# Reading a minibinder interface, side chain by side chain

The starting design was a 71-residue minibinder against a pyridoxamine 5'-phosphate oxidase family protein from Thermoplasmata.

Target sequence: MATIPANVIEKLNAPGTVKVLATADKAGQPHAIVCGSIISPSPDKMVVGEVLMHKSAANMAENPKATFMIAAGMEAYEIDVKNPVRVTEGPMLDAMNKEMEAIHLHANALWVFDVDAVYDQGANPKAGTKIA

Starting binder: FKNLNPRERRYQRQVRRALRRLREIGYEVSELTEEDVQIAASMYASFFGLPFPSDMPPYSPEEIEELWRAL

Computed backbone of the complex, before any changes:
């Protein structure tokens, strides 16, 4: 069981951080999107809203392998995840959609993941190091 | 909920915001799990560009009910 280090959580939850979800189909063809709805609600979890998501959602339905990348300035972190769960109703999804109404967006679901590994991928000599 | 340090106060503020929004949507506190509250608090903080120390221990169900009553 891996958990995201506190300094990575701080960066992930900060404004201005670019957040990417990477998925793949069964054949291994990668697909990456920038998604503002990516959050970490606790050190062992990642959550993303299924918003304007076509290929990524199709990939996650057939291949549980996914990775989040977060980047701000010279810092970047890879957060590998496992055990995807698609949540299609309830307070979590309603809360997300309440905020999205203001910008005319809608999430069909939330995807909830367990954290599997965390790597430093920033512009520094230790890039590629597993840090959790 | 007395003598909170700044980090704890920030955490409580974001949880209270999430609880208010869930109440506005039409939920009752008995319908909410700790996980529901954590995700909502994290998401609202993200939407407003505010820090949320998600590595802090979550409030217990009893604490959530107390915060709810004080909204």
């Amino acid at each position: 069981m891996a958990t995201i280090p506190a300094n990575v959580i701080e960066k992930l939850n900060a404004p201005g951080t670019v957040k990417v979800l990477a998925t793949a189909d069964k054949a291994g063809q990668p697909h990456a999107i920038v998604c503002g709805s990516i959050i970490s609600p606790s050190p062992d979890k990642m959550v993303v809203g299924e918003v304007l998501m076509h290929k990524s959602a199709a990939n996650m339905a057939e291949n549980p392998k996914a990775t989040f990348m977060i980047a701000a300035g010279m810092e970047a972190y890879e957060i590998d995840v496992k055990n995807p769960v698609r949540v299609t109703e309830g307070p979590m999804l309603d809360a997300m959609n309440k905020e999205m109404e203001a910008i005319h967006l809608h999430a069909n679901a939330l995807w909830v993941f367990d954290v599997d590994a965390v790597y430093d991928q920033g512009a520094n000599p230790k890039a590629g190091t597993k840090i959790a | 909920f007395k003598n909170l340090n700044p980090r704890e106060r920030r955490y409580q503020r974001q949880v209270r915001r999430a609880l208010r929004r869930l109440r506005e949507i039409g939920y009752e506190v008995s319908e909410l799990t700790e996980e529901d509250v954590q995700i909502a608090a994290s998401m609202y903080a993200s939407f407003f560009g505010l820090p949320f120390p998600s590595d802090m221990p979550p409030y217990s169900p009893e604490e959530i009910e107390e915060l709810w009553r004080a909204l």

All structures and binding outcomes here were predicted by computation, not measured.

Two binder helices and the loop between them lay against the target's helical stretch from Pro91 to Met100. The binder's Arg21 formed a salt bridge with target Glu99, while its Tyr27 hydrogen-bonded to target Asp94. The second helix also reached the target loop around Pro41, and the binder loop that followed touched target Asn13.

Each variant mutated the best binder so far, called the reference, and was compared with it.

## 1. Gln38→His

Gln38, in the binder's second helix, hydrogen-bonded to the backbone of target Pro41. With histidine there, binding was predicted to weaken. No reliable pose emerged to explain why, and the start remained the reference.

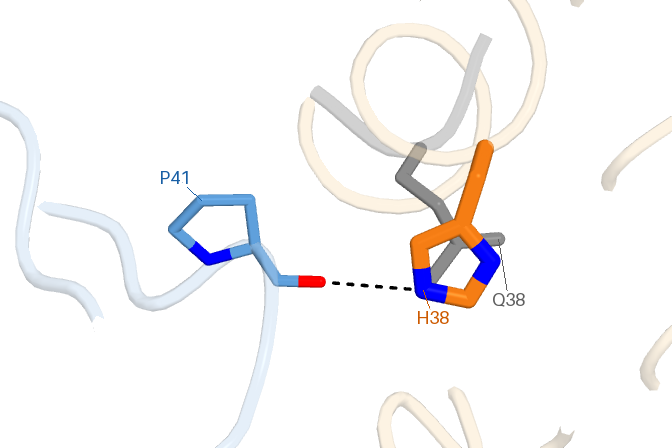
Gln38→His beside target Pro41, with the old side chain gray, the new one orange and target residues blue. The close-ups each come from a single predicted structure, whose polar contacts are dashed; the text counts only contacts that most of the models share.

## 2. Phe47→Ala

Further along that helix, Phe47 rested against target Glu99 and Met100. The computed outlook for alanine was strongly negative. The variant could not be placed with confidence, but trimming a ring to a methyl group probably sacrificed useful packing.

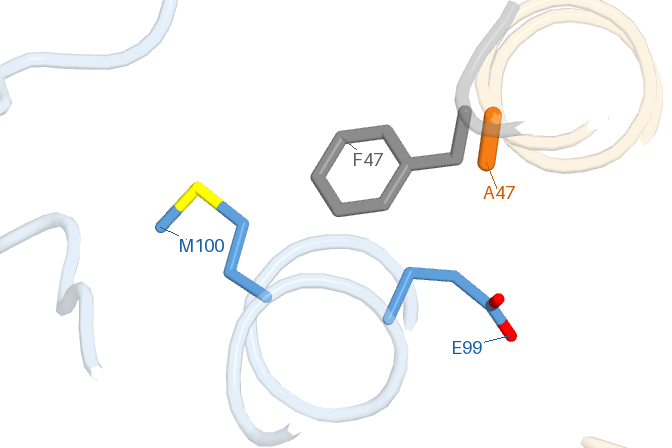
Phe47→Ala with target Glu99 and Met100.

## 3. Tyr44→Val + Ser54→Leu

The binder's helical Tyr44 touched target Ala95 and Glu99. Its loop residue Ser54 met target Pro41 and hydrogen-bonded to Asn13 and the Ser40 backbone. With both replaced, the binder was expected to grip far more loosely than the reference. No dependable structure resulted. Valine's shorter reach or leucine's lack of a hydroxyl could have been responsible.

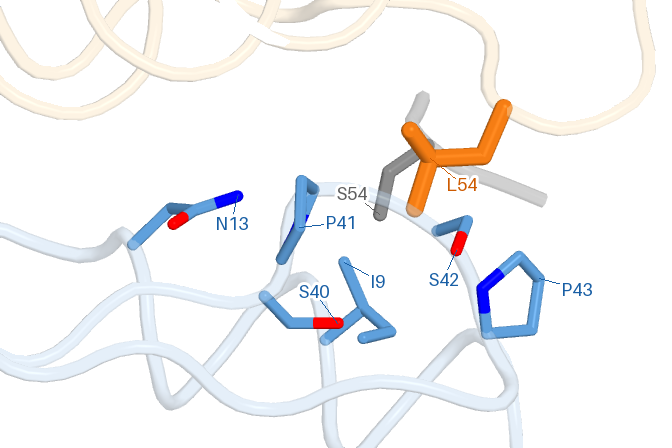
Ser54→Leu near target Asn13, Ser40 and Pro41.

## 4. Phe48→His

Phe48, in the binder's second helix, only grazed target Glu99. The histidine variant was predicted to bind far more tightly and became the reference. His48 hydrogen-bonded to Glu99, suggesting that a ring with a donor suited the carboxylate better than a nonpolar one. Nearby, binder Met43 gained contact with target Ile39, while binder Tyr44 left target Ala95.

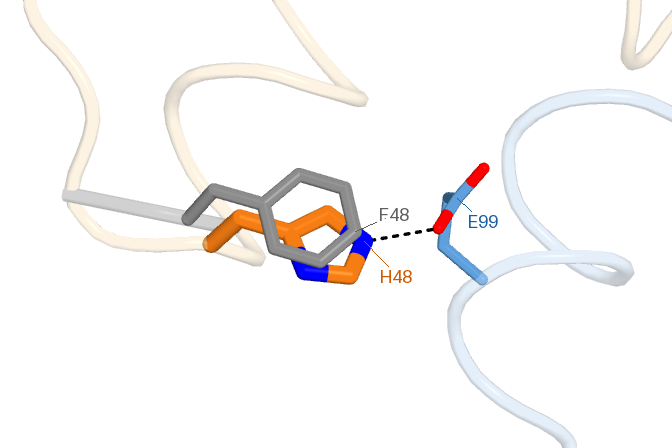
Phe48→His beside target Glu99.

## 5. Tyr27→Leu

From the binder's connecting loop, Tyr27 lay against target Pro91 and Asp94, hydrogen-bonding to the latter. Once leucine was introduced, the modelled interaction weakened sharply. Leu27 kept only Pro91, and binder Leu22 lost its own contact with that proline. Losing the tyrosine's ring and hydroxyl was the likely cost.

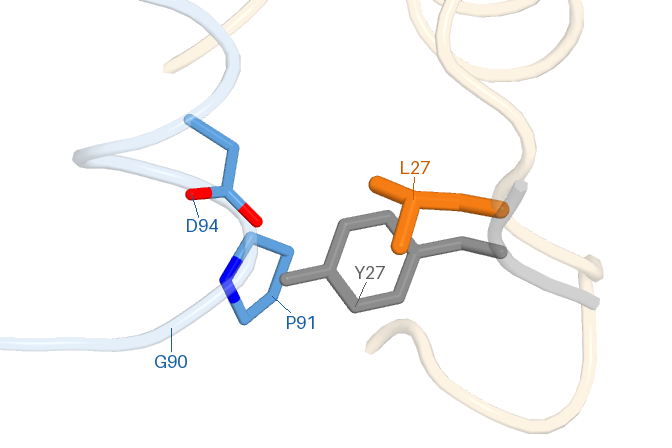
Tyr27→Leu with target Gly90, Pro91 and Asp94.

## 6. Met43→Arg + Phe52→Tyr

Binder Met43 nestled among target Ile39, Ala95 and Met96, while the backbone of binder loop residue Phe52 hydrogen-bonded to target Asn13. With these mutations applied, predicted binding fell steeply. Arg43 touched target Ser37, Ile39 and Met96, and Tyr52 kept the backbone bond. A charge in a largely hydrophobic patch was a plausible cause, though neither mutation was tested alone.

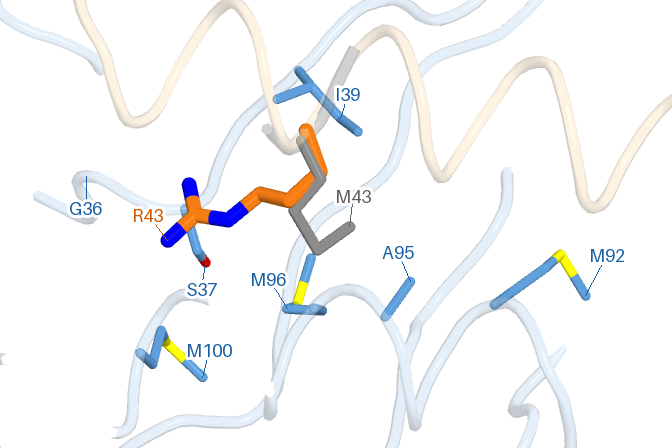
Met43→Arg among target Ser37, Ile39, Ala95 and Met96.

## 7. Glu31→Trp + Ser42→Met

The binder's loop residue Glu31 brushed target Pro91, and its helical Ser42 sat against target Pro41. The predicted outlook for this pair was much worse than for the reference. Both mutations added bulk, but without a trustworthy pose the cause stayed open.

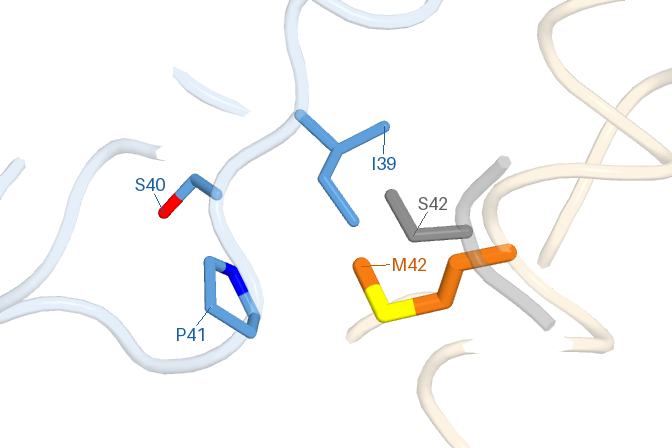
Binder Ser42→Met beside target Ile39, Ser40 and Pro41.

## 8. Ser42→Tyr + His48→Arg

Binder Ser42 touched target Pro41, and binder His48 supplied a hydrogen bond to target Glu99. Once both were changed, the computed grip was far looser. The arrangement of the complex was uncertain. Tyrosine may have crowded the target loop, or arginine may have fitted poorly despite its complementary charge.

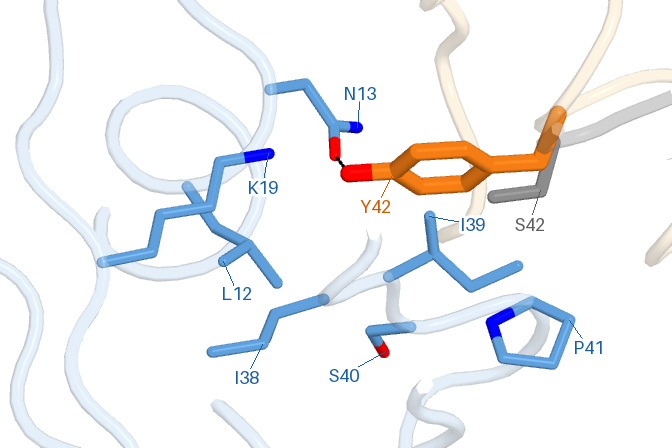
Binder Ser42→Tyr near target Asn13, Ile39, Ser40 and Pro41.

## 9. Asp36→Tyr + Phe52→Asn

Asp36, in the binder's second helix, leaned on target Pro91, while binder Phe52 held target Asn13 through its backbone. This variant was expected to bind much more loosely. It yielded no convincing pose, so contacts could not explain the loss.

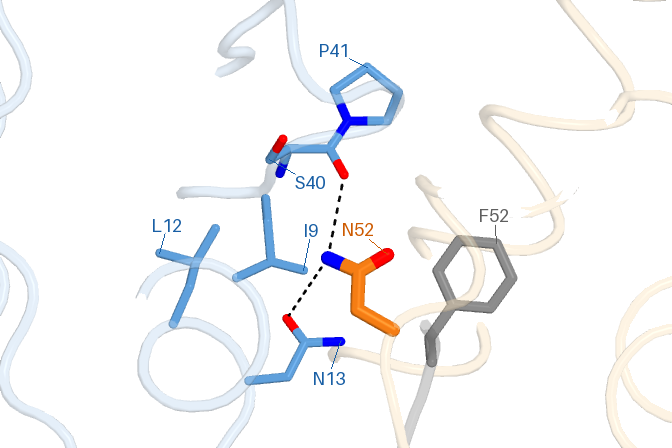
Phe52→Asn near target Ile9, Leu12 and Asn13.

## 10. Arg21→Asn + Phe52→Glu

Arg21, in the binder's first helix, paired with the charge of target Glu99, and binder Phe52 made its backbone bond to target Asn13. With the pair introduced, the predicted interaction weakened. Asn21 touched target Lys98 and hydrogen-bonded to Glu99. Glu52 met target Ile9, Leu12 and Asn13 and bonded to the Ser40 backbone. The new contacts apparently did not repay those lost, including the Arg21 salt bridge.

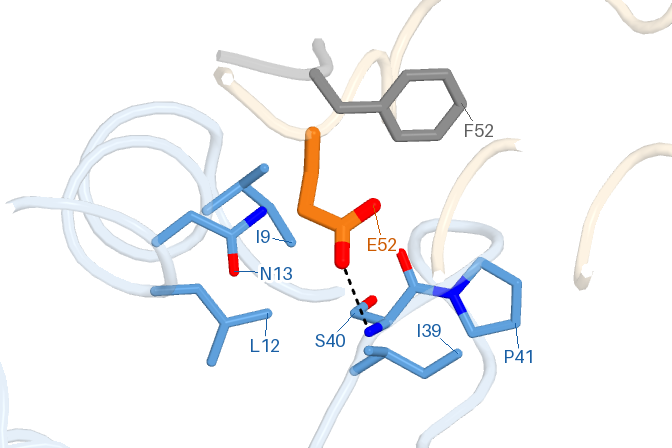
Phe52→Glu with target Ile9, Leu12, Asn13 and Ser40.

## 11. Arg21→Tyr + Ile39→Tyr

Binder Arg21 made the salt bridge to target Glu99, and binder Ile39 sat among target Pro41, Val47 and Met92. When both became tyrosine, binding was predicted to weaken greatly. Tyr21 hydrogen-bonded to Glu99 and Tyr39 kept the same neighbours, but binder Ser54 lost target Ser40 and Pro41. The missing charge, the extra bulk or both may have mattered.

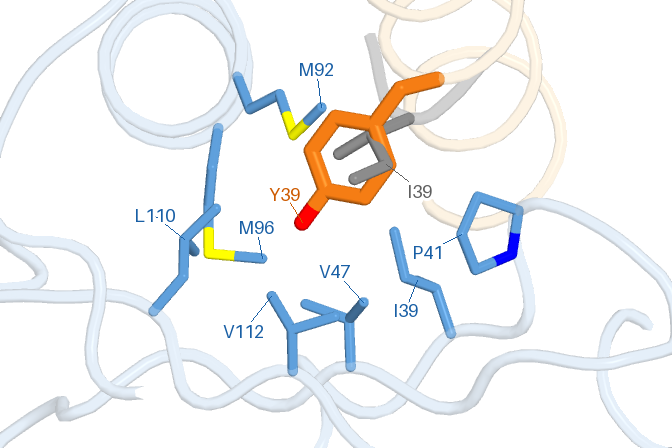
Binder Ile39→Tyr among target Pro41, Val47 and Met92.

## 12. Gln38→Val + Ser42→Gln

In the reference, binder Gln38 only skimmed the target's Pro41 and Ser42, while the binder's own Ser42 rested on that proline. The modelled outlook was strongly unfavorable. Val38 stayed marginal, and Gln42 gained a hydrogen bond to the target Ser40 backbone as binder Ser54 lost its own. Packing on target Val47 and Met92 also thinned, so the new bond may have come at the expense of the wider fit.

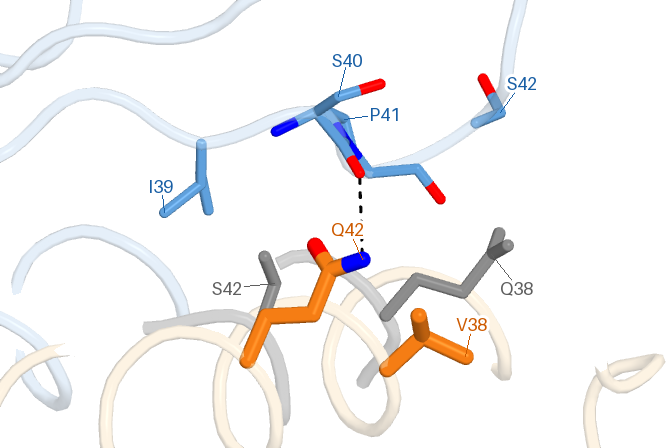
Binder Gln38→Val + Ser42→Gln along target Ile39 to Ser42.

## 13. Gln38→His + Ser42→Ala

The same binder positions faced target Pro41, Gln38 lightly and Ser42 more closely. With histidine and alanine in place, the binder was predicted to grip more tightly, and this became the reference, still carrying His48. His38 hydrogen-bonded to the Pro41 backbone, Ala42 lay against the proline, and binder Asp55 reached target Pro43.

A small nonpolar side chain plausibly suited the proline ring. Because Gln38→His had fared worse in the starting design, its effect may have depended on Ala42 or His48, or alanine may have outweighed its cost.

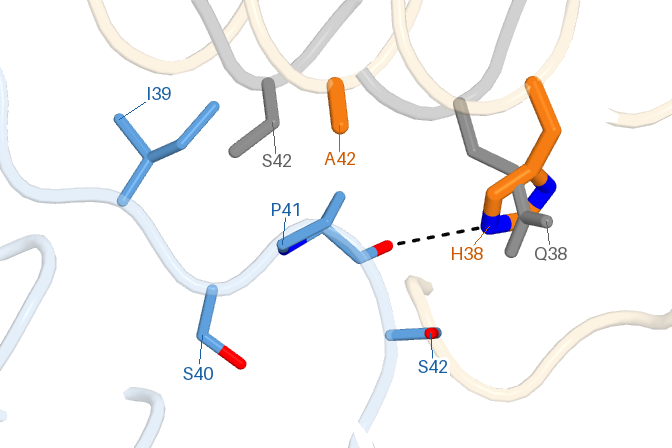
Binder Gln38→His + Ser42→Ala along target Ile39 to Ser42.

## 14. Asp36→Glu + Met43→Ile

Binder Asp36 touched target Pro91, and binder Met43 now contacted target Ile39, Met92, Ala95, Met96 and Leu110. The variant was computed to bind more tightly, and both mutations were carried forward. The longer Glu36 reached target Met92 as well as Pro91, while Ile43 kept only target Ile39 and Met96. Glutamate's reach or isoleucine's lower flexibility could have helped, but their effects were not separated.

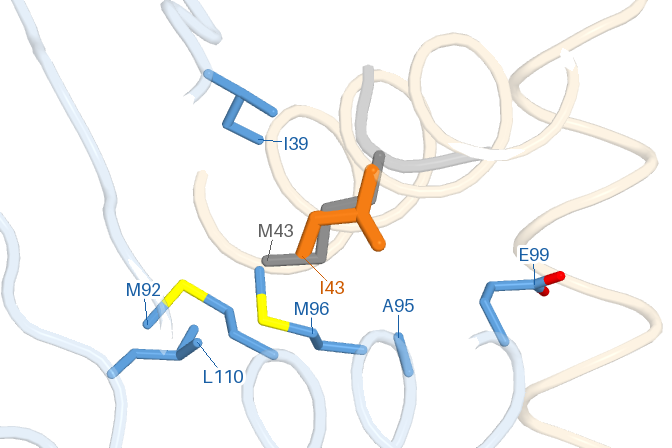
Met43→Ile among target Ile39, Met92, Ala95 and Met96.

## 15. Ile39→Leu + Ala42→Trp

Binder Ile39 lay against target Pro41 and Met92, with binder Ala42 sharing the proline. Once both were mutated, the modelled interaction weakened greatly. Leu39 kept its neighbours, and Trp42 spread over target Ile9, Asn13, Ser40 and Pro41. However, binder Tyr27, Glu36 and Asp55 lost target Gly90, Met92 and Pro43, respectively. The large ring may have shifted the binder.

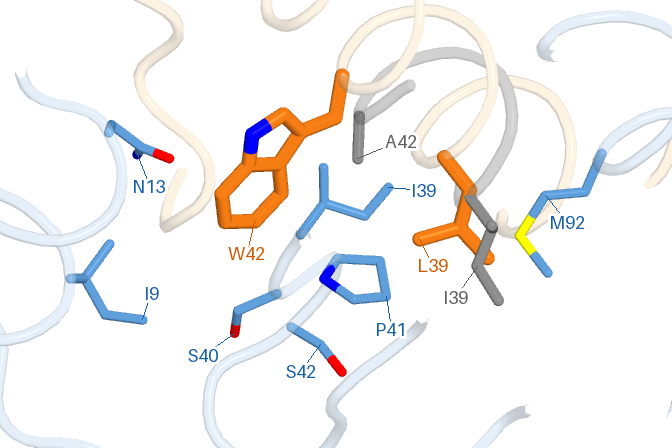
Binder Ile39→Leu + Ala42→Trp near target Ile9, Asn13, Pro41 and Met92.

## 16. Tyr27→Ile

Binder Tyr27 covered target Pro91 and Asp94, hydrogen-bonding to Asp94 and the Gly90 backbone. With isoleucine substituted, binding was expected to weaken. Ile27 preserved the packing but made neither bond. As with leucine, a nonpolar side chain seemed unable to replace tyrosine's polar contribution.

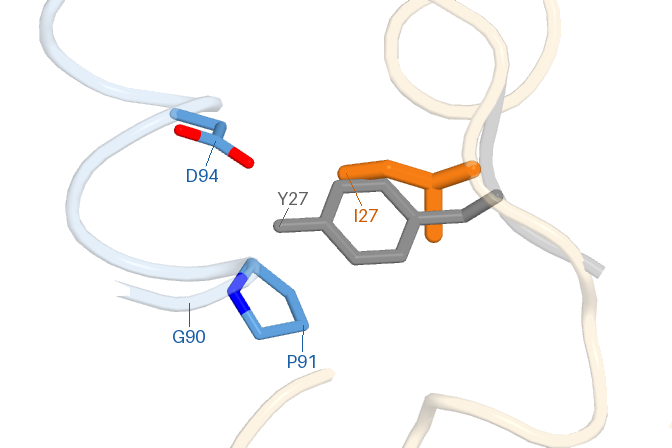
Tyr27→Ile with target Gly90, Pro91 and Asp94.

## What this target wants

The best design was variant 14, carrying Asp36→Glu + Gln38→His + Ser42→Ala + Met43→Ile + Phe48→His. It was predicted to bind far better than the start, with a confidently modelled interface.

Final binder: FKNLNPRERRYQRQVRRALRRLREIGYEVSELTEEEVHIAAAIYASFHGLPFPSDMPPYSPEEIEELWRAL

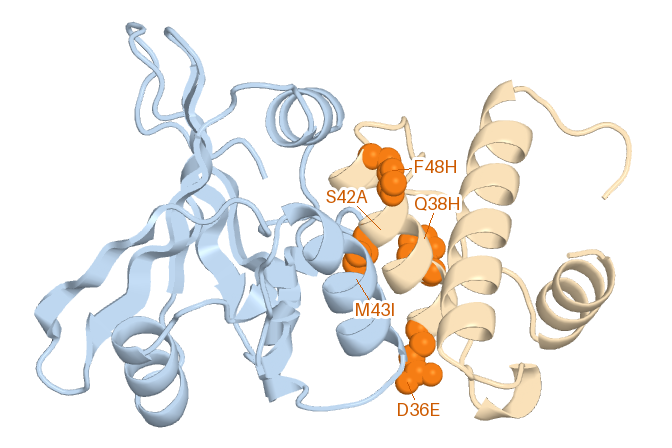
The final complex, with the target pale blue, the binder pale orange and side chains that differ from the start as orange spheres.

The predictions favored a compact hydrophobic centre on the binder's second helix: Ile39, Ala42 and Ile43 against the target's Ile39, Pro41, Met92 and Met96, with the ring of binder Phe47 over target Met96, Glu99 and Met100.

Around it, they favored well-placed polar partners. Binder Tyr27 supplied a ring and hydrogen bonds near target Pro91 and Asp94, while binder Arg21 and His48 offered a positive charge and a hydrogen bond to target Glu99. His48 was the only gain traced to a single mutation. Binder Glu36, reaching target Met92, and His38, bonding to the target Pro41 backbone, were favored only within pairs.

The predictions argued against aliphatic replacements for binder Tyr27 and against stripping the ring from Phe47. Less directly, since these changes came in pairs, they discouraged arginine at binder position 43, loss of the charge at 21, and enlarging the side chain at 42.